Substitutions in an antibody Fv directed at a DUF5615 domain-containing protein

The target is a bacterial DUF5615 domain-containing protein: MKVYLDEDLSPVLAGLLRNHGIDATTAQDVGNVQLEDRAQLAYAAREGRAIVTANVIDFIALAHGAIATNTEHAGIVLVPSSFRGDEFHAIADAIFQALKPYRGGLHGLVLYLRRE

The starting Fv has these heavy and light variable domains: VH: EVQLQESGPSLVKPSQTLSLTCSVTGDSFKGDLWSWIRKFPGNKLEYMGYIDSNGKTGYHPSLKSRISITRDTSKNQYYLQLNSVTTEDTATYYCASDFNFVWGAGTTVTVSS VL: DIVLTQSPATLSVTPGDSVSLSCRASQSISKYLHWYQQKSHESPRLLIKYADELESGIPSRFSGSGSGTDFTLSINSVETEDFGMYFCQQSLRGLLTFGGGTKLEIK

Modelled complex:
């Protein structure tokens, strides 16, 4: 599984995801912190990575726009505001469980994280 | 493999600032909380605070007015400053990589006249 | 603040006894509870992570259980090398606070 964390998420999460065997990169790792949300999604799609984001509203809108324009992406994982930003282990575990059924990738799916 | 080593003075006078360095090898400041923890003579552990890879800090409420944790990513080091120390700050100080579960060897600091 | 309360403060046993150490959280921390052993003049040694996962290299006589607010470290047939301090630590969020410790000592 390959994921890309946008700049809204703490880089701590990437380390925790790697401990679960997930290939995680961050906007910080690749110098993308200045990119707008559409460009973040495009970057993740080009790299074959599901994007993980706490910016739920904007990425739902981008997902709808991608359907309307027949534009593919590699999946979107939404971190709802019910998670506190400092709940690093809880968020990482939720991501791992959400991705577990999709070993071949999300293939354009949009997933909301649920607590364990 | 991540390895951590504390360095700094073993004796500090009351009212001075305690300054410690944690040197990190085998990894860079990515994907973890980098903390300072101390063990008092009575075998109690206190989580003093952390710094993350973005430089954001969190501090124990009882220390918030006199603690500072900073980093130098070019040297792969992070630092503890504890101002206005008293004899109650006498402890063994550890740095730790929290989510890797790795600790430094510890350094004992005595606060005494 | 999440407060961890360990009991008993001291546990005196004879080698070969089986024991249980308690850690209680002031609010639910799910499974984000870790157990450490610390002997004199040593750094803490991780025994159990995430309530019940035995760390590599730790003897199988150690086990952990619990979730939510009540957690237990069990040592089946205590050996002389097991005497020392035991701490629990939470990692759900914020400052990764420790319990007050349990001293395991020879009777």
């Amino acid at each position: 599984m390959k994921v890309y964390l946008d700049e809204d998420l703490s880089p701590v999460l990437a380390g925790l995801l790697r401990n679960h065997g997930i290939d995680a990169t961050t906007a910080q790792d690749v110098g993308n912190v200045q990119l707008e949300d559409r460009a973040q999604l495009a970057y993740a799609a080009r790299e074959g990575r599901a994007i993980v984001t706490a910016n739920v509203i904007d990425f739902i809108a981008l997902a709808h726009g991608a359907i309307a324009t027949n534009t593919e992406h590699a999946g979107i994982v939404l971190v709802p505001s019910s998670f506190r930003g400092d709940e690093f282990h809880a968020i990482a575990d939720a991501i791992f469980q959400a991705l577990k059924p999709y070993r071949g990738g999300l293939h354009g799916l949009v997933l909301y994280l649920r607590r364990e | 493999e991540v390895q951590l080593q504390e360095s700094g003075p073993s004796l500090v006078k009351p009212s001075q600032t305690l300054s410690l360095t944690c040197s990190v090898t085998g990894d860079s400041f990515k994907g973890d909380l980098w903390s300072w923890i101390r063990k008092f003579p009575g075998n109690k552990l206190e989580y003093m605070g952390y710094i993350d890879s973005n430089g954001k800090t969190g501090y124990h409420p009882s220390l918030k007015s006199r603690i500072s944790i900073t980093r130098d990513t070019s040297k792969n080091q992070y630092y503890l400053q504890l101002n206005s120390v008293t004899t109650e700050d006498t402890a063994t100080y550890y740095c730790a990589s929290d989510f890797n579960f790795v600790w430094g060897a510890g350094t004992t600091v005595t606060v005494s006249s | 603040d999440i407060v961890l309360t360990q009991s008993p403060a001291t546990l005196s046993v004879t080698p070969g006894d089986s024991v249980s150490l308690s850690c209680r959280a002031s609010q639910s921390i799910s499974k984000y509870l870790h157990w450490y052993q610390q002997k004199s003049h040593e750094s803490p040694r991780l025994l159990i992570k995430y309530a019940d996962e035995l760390e590599s290299g730790i003897p199988s006589r150690f086990s952990g259980s619990g979730s939510g607010t009540d957690f237990t470290l069990s040592i089946n047939s205590v050996e002389t090398e097991d005497f020392g301090m035991y701490f629990c630590q939470q990692s759900l969020r914020g400052l990764l606070t420790f319990g007050g410790g349990t001293k395991l000592e020879i009777k």

Numbering is sequential along each chain and follows no antibody scheme. Binder residues are marked heavy or light, and all others belong to the target. The site joins two helical stretches, one carrying Pro11, Val12 and Leu16, the other Phe88, His89, Ala90 and Asp93, beside a charged loop containing Arg84, Asp86 and Glu87. At the start, the heavy chain covers the hydrophobic patch around Val12 and Phe88, while the light chain meets His89, Asp93 and the loop. All structures and outcomes here are computed predictions, not laboratory measurements.

1. The first trial changes heavy phenylalanine 99 to lysine and light lysine 31 to histidine. The phenylalanine rests against Val12, Leu16, Phe88 and His89, and light Lys31 forms a salt bridge with Asp93. Modelled with the target, the variant is seemingly a weaker binder, so the starting design remains the running best. The complex cannot be placed reliably. A charge in the hydrophobic patch, a lost salt bridge, or both could be responsible.

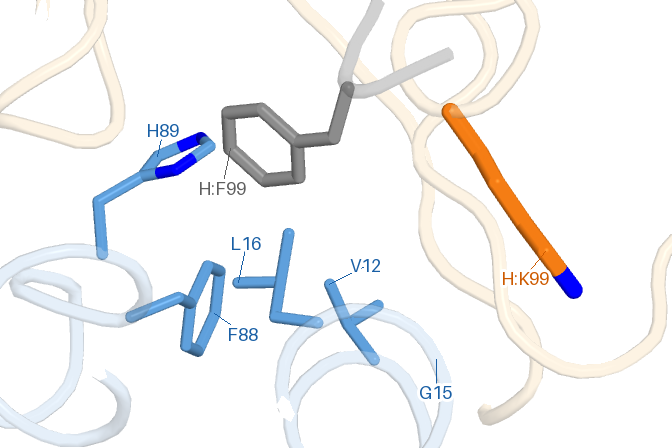
Heavy phenylalanine 99 to lysine, with the old side chain gray, the new one orange, and target Val12, Leu16, Phe88 and His89 blue. Only one of the repeated predictions is pictured each time, with dashes for its possible hydrogen bonds; the text counts only contacts that most of the models share.

2. This trial changes heavy glycine 31 to aspartate in CDR-H1, where the glycine only grazes Pro11, Val12 and Gly15. With the aspartate in place, predicted binding rises, and the substitution is kept. The new side chain lies near the similarly charged Asp29, and light Tyr32 loses a hydrogen bond to the His89 backbone, so these contacts do not explain the gain.

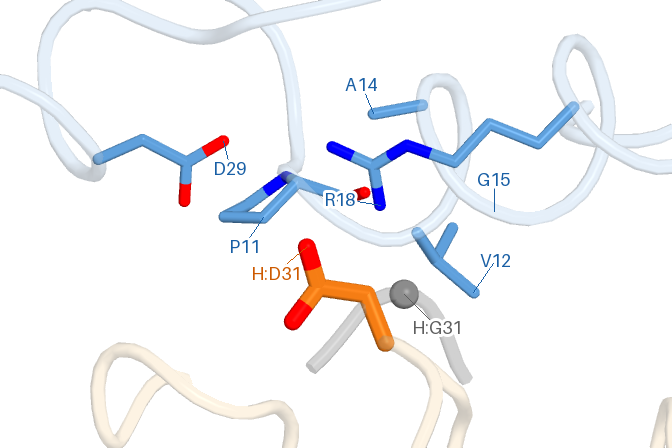
Heavy glycine 31 to aspartate, with target Pro11, Val12, Gly15, Arg18 and Asp29.

3. Heavy leucine 33 to isoleucine is paired with light tyrosine 32 to arginine. The leucine sits against Val12 and Phe88, while the tyrosine contacts His89 and Asp93 and hydrogen bonds to the latter. The binder's modelled grip is greatly loosened, and both substitutions are dropped. No dependable arrangement emerges. Losing the aromatic ring or reshaping the hydrophobic contact may spoil the fit, but the effects cannot be separated.

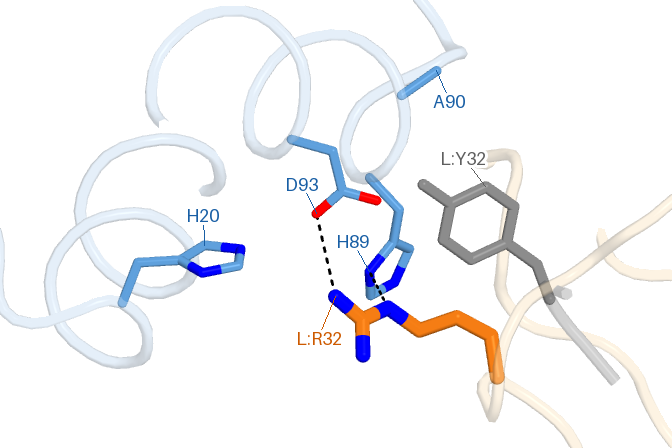
Light tyrosine 32 to arginine, with target His20, His89, Ala90 and Asp93.

4. The variant assessed here changes heavy aspartate 52 to leucine, replacing a CDR-H2 residue that hydrogen bonds to Ser10. Its predicted binding is far weaker than that of the running best, and the aspartate stays. Although the new geometry is uncertain, a leucine side chain cannot form hydrogen bonds, which suggests that Ser10 needs a polar partner.

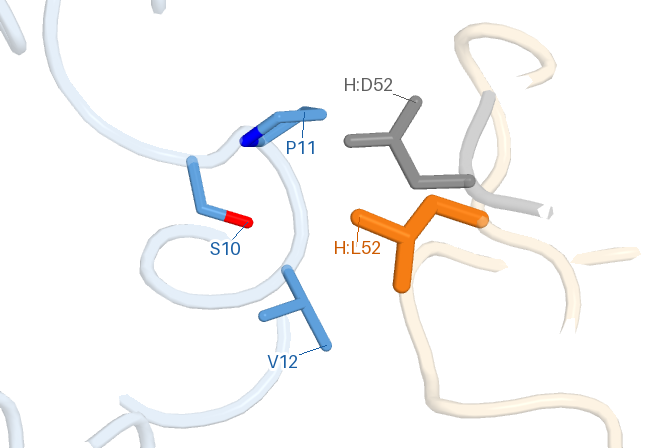
Heavy aspartate 52 to leucine, with target Ser10, Pro11 and Val12.

5. Heavy aspartate 52 to glycine accompanies light leucine 92 to arginine. The aspartate bonds to Ser10, whereas the leucine only brushes Asp86, Glu87, Phe88 and Ala90. If both substitutions are made, binding is expected to be much poorer, so neither is kept. The prediction settles on no clear complex. Removing the partner of Ser10 is again a plausible cause, though the arginine may contribute.

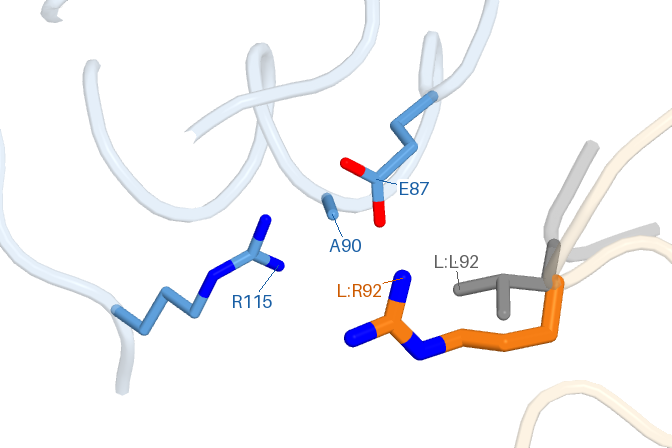
Light leucine 92 to arginine, superimposed on the earlier design's pose, with target Glu87, Ala90 and Arg115.

6. Heavy phenylalanine 99 to valine replaces the CDR-H3 ring lying against Val12, Leu16, Phe88 and His89. In the modelled complex this variant appears to be a stronger binder, and it becomes the running best. The valine nestles against Gly15 and Leu16, and its backbone hydrogen bonds to Asn19. Light Tyr32 gains packing with Ala90, light Ser91 with His89, and light Arg93 forms a salt bridge with Glu87. A smaller residue that remains hydrophobic probably lets both chains settle more closely.

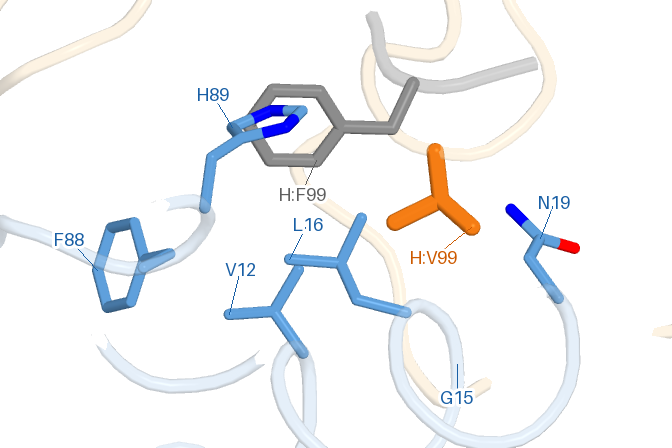
Heavy phenylalanine 99 to valine, with target Val12, Gly15, Leu16, Asn19, Phe88 and His89.

7. Heavy aspartate 31 to threonine is combined with light serine 91 to tyrosine. By now the aspartate, still near Asp29, touches Pro11 and forms a salt bridge with Arg18, while the serine lies against His89. With both substitutions in place, computed binding falls sharply, and the pair is discarded. The threonine only skims the target, the tyrosine retains contact with His89, and heavy Asp52 loses its bond to Ser10. The lost polar contacts or the tyrosine's bulk may account for the fall.

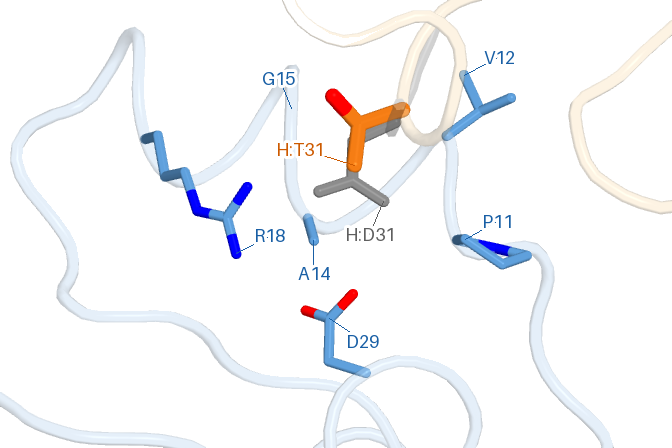
Heavy aspartate 31 to threonine, with target Pro11, Ala14, Arg18 and Asp29.

8. The binder is altered by heavy leucine 33 to valine and light glycine 94 to arginine. The leucine contacts Val12 and Phe88, and the glycine backbone hydrogen bonds to Asp86. The predicted grip is much loosened, leaving the running best unchanged. The valine keeps the leucine's partners, while the arginine trades the backbone bond for packing against Asp86 and Phe88. Heavy Asp52 loses its Ser10 bond and light Tyr50 its packing with His89, suggesting that one or both substitutions shift the wider interface.

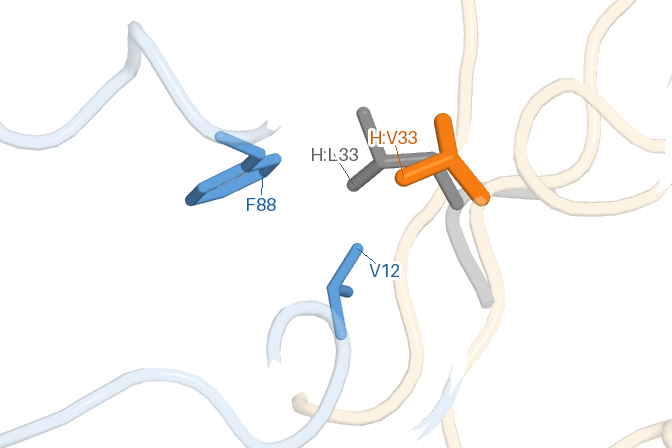
Heavy leucine 33 to valine, with target Val12 and Phe88.

9. This trial joins light lysine 31 to leucine with light arginine 93 to lysine. Light Lys31 pairs with Asp93. Light Arg93 lies along Arg84, Asp86 and Glu87, forming a salt bridge with the last despite the nearby positive charges of Arg84 and Arg115. The variant's computed binding is far weaker than that of the running best, and it is set aside. Its placement is unresolved. Leucine cannot pair with Asp93, and lysine lacks arginine's broad guanidinium group, so either change could be costly.

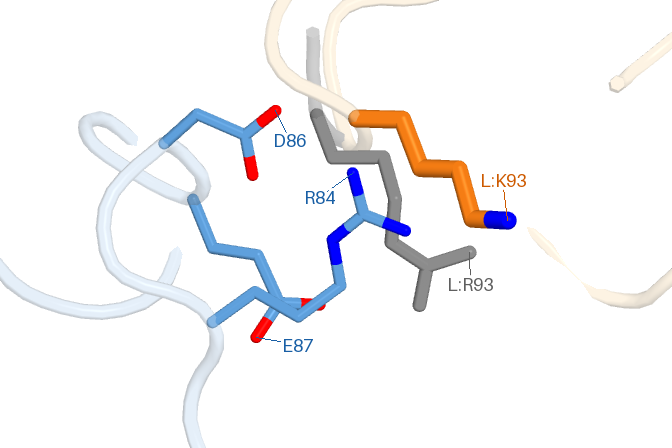
Light arginine 93 to lysine, superimposed on the earlier design's pose, with target Arg84, Asp86 and Glu87.

10. Heavy aspartate 52 to glutamate lengthens the hydrogen bonding partner of Ser10 by one methylene group. If this substitution is made, binding is expected to be better, and it is carried forward. The glutamate preserves the bond and adds packing against Val12. Unlike leucine or glycine, it retains a carboxylate, and its extra length likely helps it reach the hydrophobic patch.

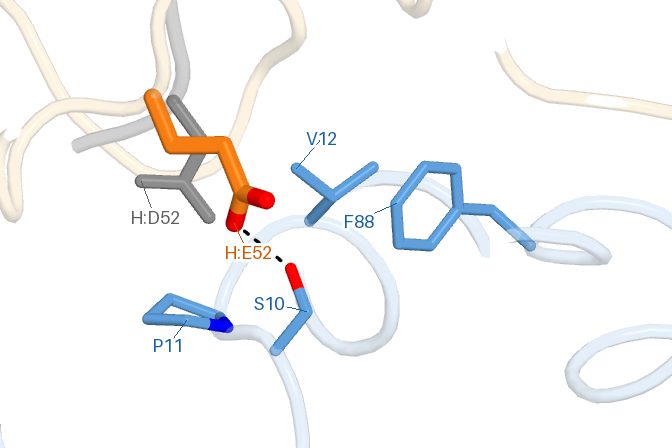
Heavy aspartate 52 to glutamate, with target Ser10, Pro11, Val12 and Phe88.

11. Heavy aspartate 32 to methionine alters a CDR-H1 residue in only glancing contact with Val12. The modelled variant is seemingly a far weaker binder and is not retained. The methionine finds no consistent partner on the target, and neighbouring heavy Asp31 loses its packing with Pro11. Direct contacts explain little of so large a loss, and the aspartate may instead support the loop's shape.

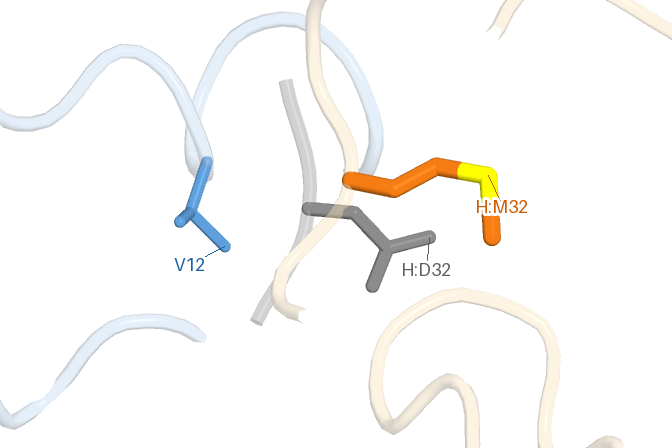
Heavy aspartate 32 to methionine, with target Val12.

12. Light serine 91 to glutamine enlarges a CDR-L3 residue that abuts His89. With the glutamine in place, predicted binding falls steeply, so the serine stays. No trustworthy contacts can be read from this complex. Together with the tyrosine variant in trial 7, the result suggests that there is little room beside His89.

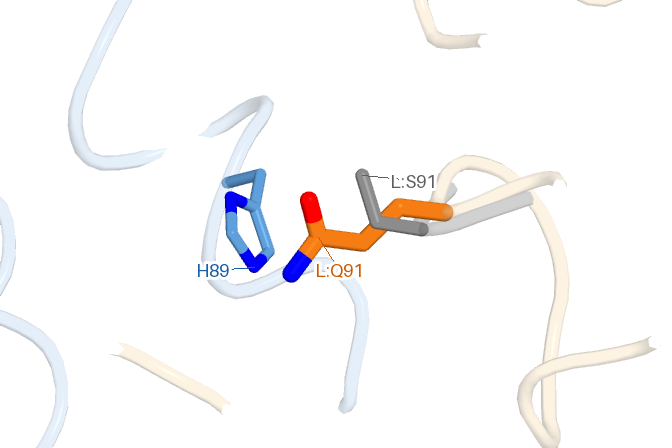
Light serine 91 to glutamine, superimposed on the earlier design's pose, with target His89.

13. The binder is altered by heavy serine 53 to asparagine and light leucine 92 to lysine. The serine has no persistent target contact, and the leucine lightly touches Asp86 and Glu87. The computed grip is tightened, and both substitutions enter the running best. The asparagine also lacks a regular partner, but the lysine forms a salt bridge with Glu87 despite nearby Arg115, and light Arg93 gains one with Asp86. Better charge pairing is a plausible reason, although neither substitution is tested alone.

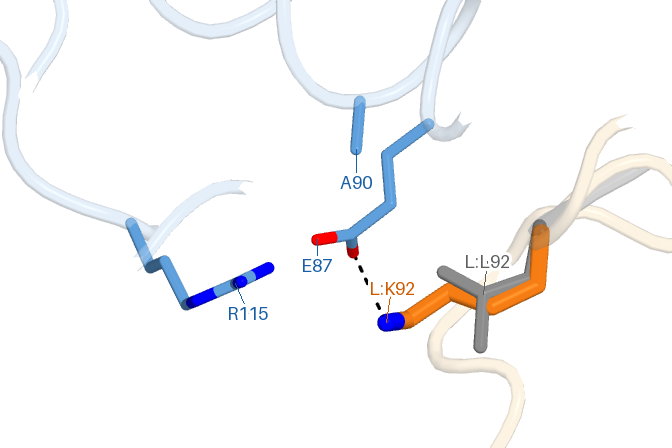
Light leucine 92 to lysine, with target Glu87, Ala90 and Arg115.

14. The substitution assessed here is light leucine 96 to tyrosine, at a CDR-L3 position without lasting target contact. Predicted binding is stronger than that of the running best, and the tyrosine is adopted. It only just reaches Phe88 and His89, but heavy Tyr50 now meets Phe88 and the heavy Asn53 backbone hydrogen bonds to Gln28. Heavy Lys30 loses a salt bridge with Asp29, and light Arg93 releases Asp86. The benefit may therefore be indirect, arising as the larger ring resettles the two chains.

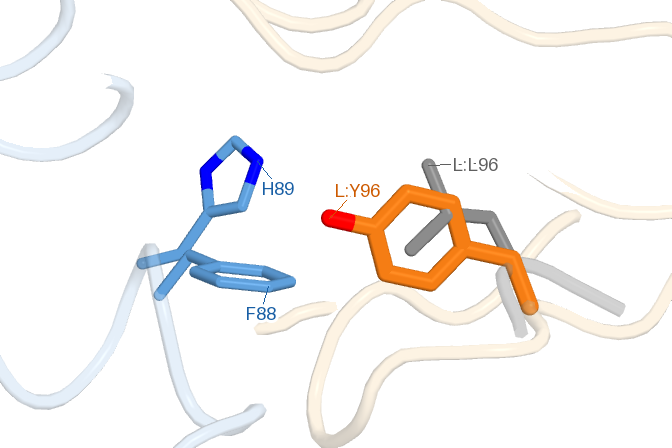
Light leucine 96 to tyrosine, with target Phe88 and His89.

15. Heavy tyrosine 50 to lysine replaces a CDR-H2 ring resting against Phe88. If this substitution is made, binding is expected to be comparable, and the running best stands. The lysine makes marginal contact with Asp86 and Phe88, and heavy Asn53 loses its Gln28 bond. The light Gly94 backbone exchanges its hydrogen bond with the Asp86 backbone for another to the same residue. The ring's contact thus appears dispensable.

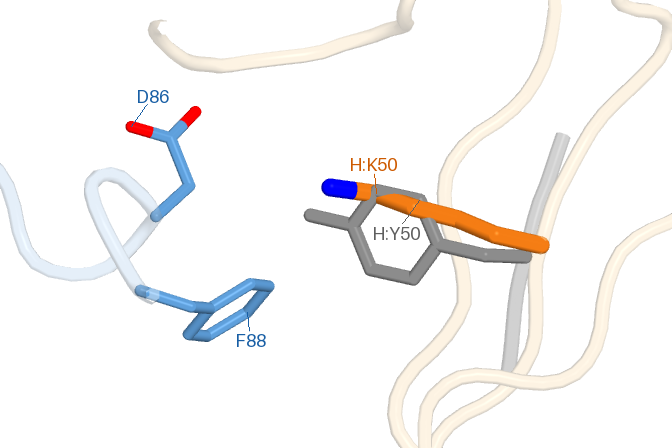
Heavy tyrosine 50 to lysine, with target Asp86 and Phe88.

The best design overall comes from trial 14 and is predicted to bind far better than the start, with a confidently modelled interface. Its new residues are heavy Asp31, Glu52, Asn53 and Val99, and light Lys92 and Tyr96.

Its sequence is: VH: EVQLQESGPSLVKPSQTLSLTCSVTGDSFKDDLWSWIRKFPGNKLEYMGYIENNGKTGYHPSLKSRISITRDTSKNQYYLQLNSVTTEDTATYYCASDVNFVWGAGTTVTVSS VL: DIVLTQSPATLSVTPGDSVSLSCRASQSISKYLHWYQQKSHESPRLLIKYADELESGIPSRFSGSGSGTDFTLSINSVETEDFGMYFCQQSKRGLYTFGGGTKLEIK

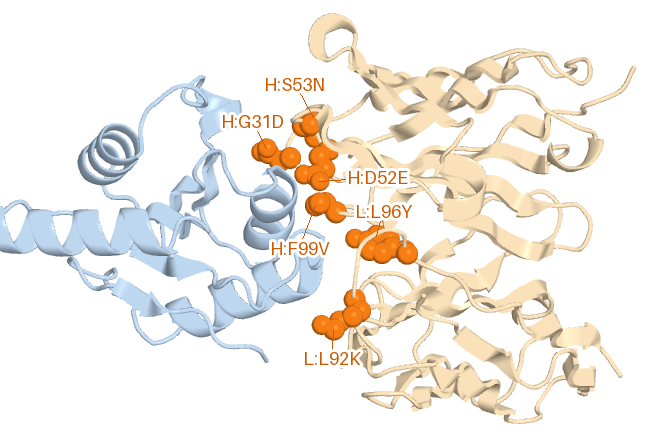
The whole final complex, with the target pale blue, the binder pale orange, and side chains that differ from the start as orange spheres.

The predictions favor compact hydrophobic packing surrounded by well-placed polar groups. On the heavy chain, Leu33 covers target Val12 and Phe88, and valine suits heavy 99, beside Gly15 and Leu16, better than phenylalanine does. Acidic residues are favored at heavy 31, facing Arg18, and at heavy 52, where glutamate reaches both Ser10 and Val12. Light Tyr32, light Tyr50, the small light Ser91 and heavy Asp98 surround His89, with tyrosine preferred to leucine nearby at light 96. Lysines at light 31 and 92 complement Asp93 and Glu87, while light Arg93 lies against Arg84 and light Gly94 bonds to the Asp86 backbone.

The predictions most clearly discourage leucine at heavy 52, methionine at heavy 32 and a larger side chain at light 91. With less certainty, because the evidence comes from paired substitutions, they also argue against a charge at heavy 99, beta-branched residues at heavy 33, and replacing light Lys31, Tyr32, Arg93 or Gly94.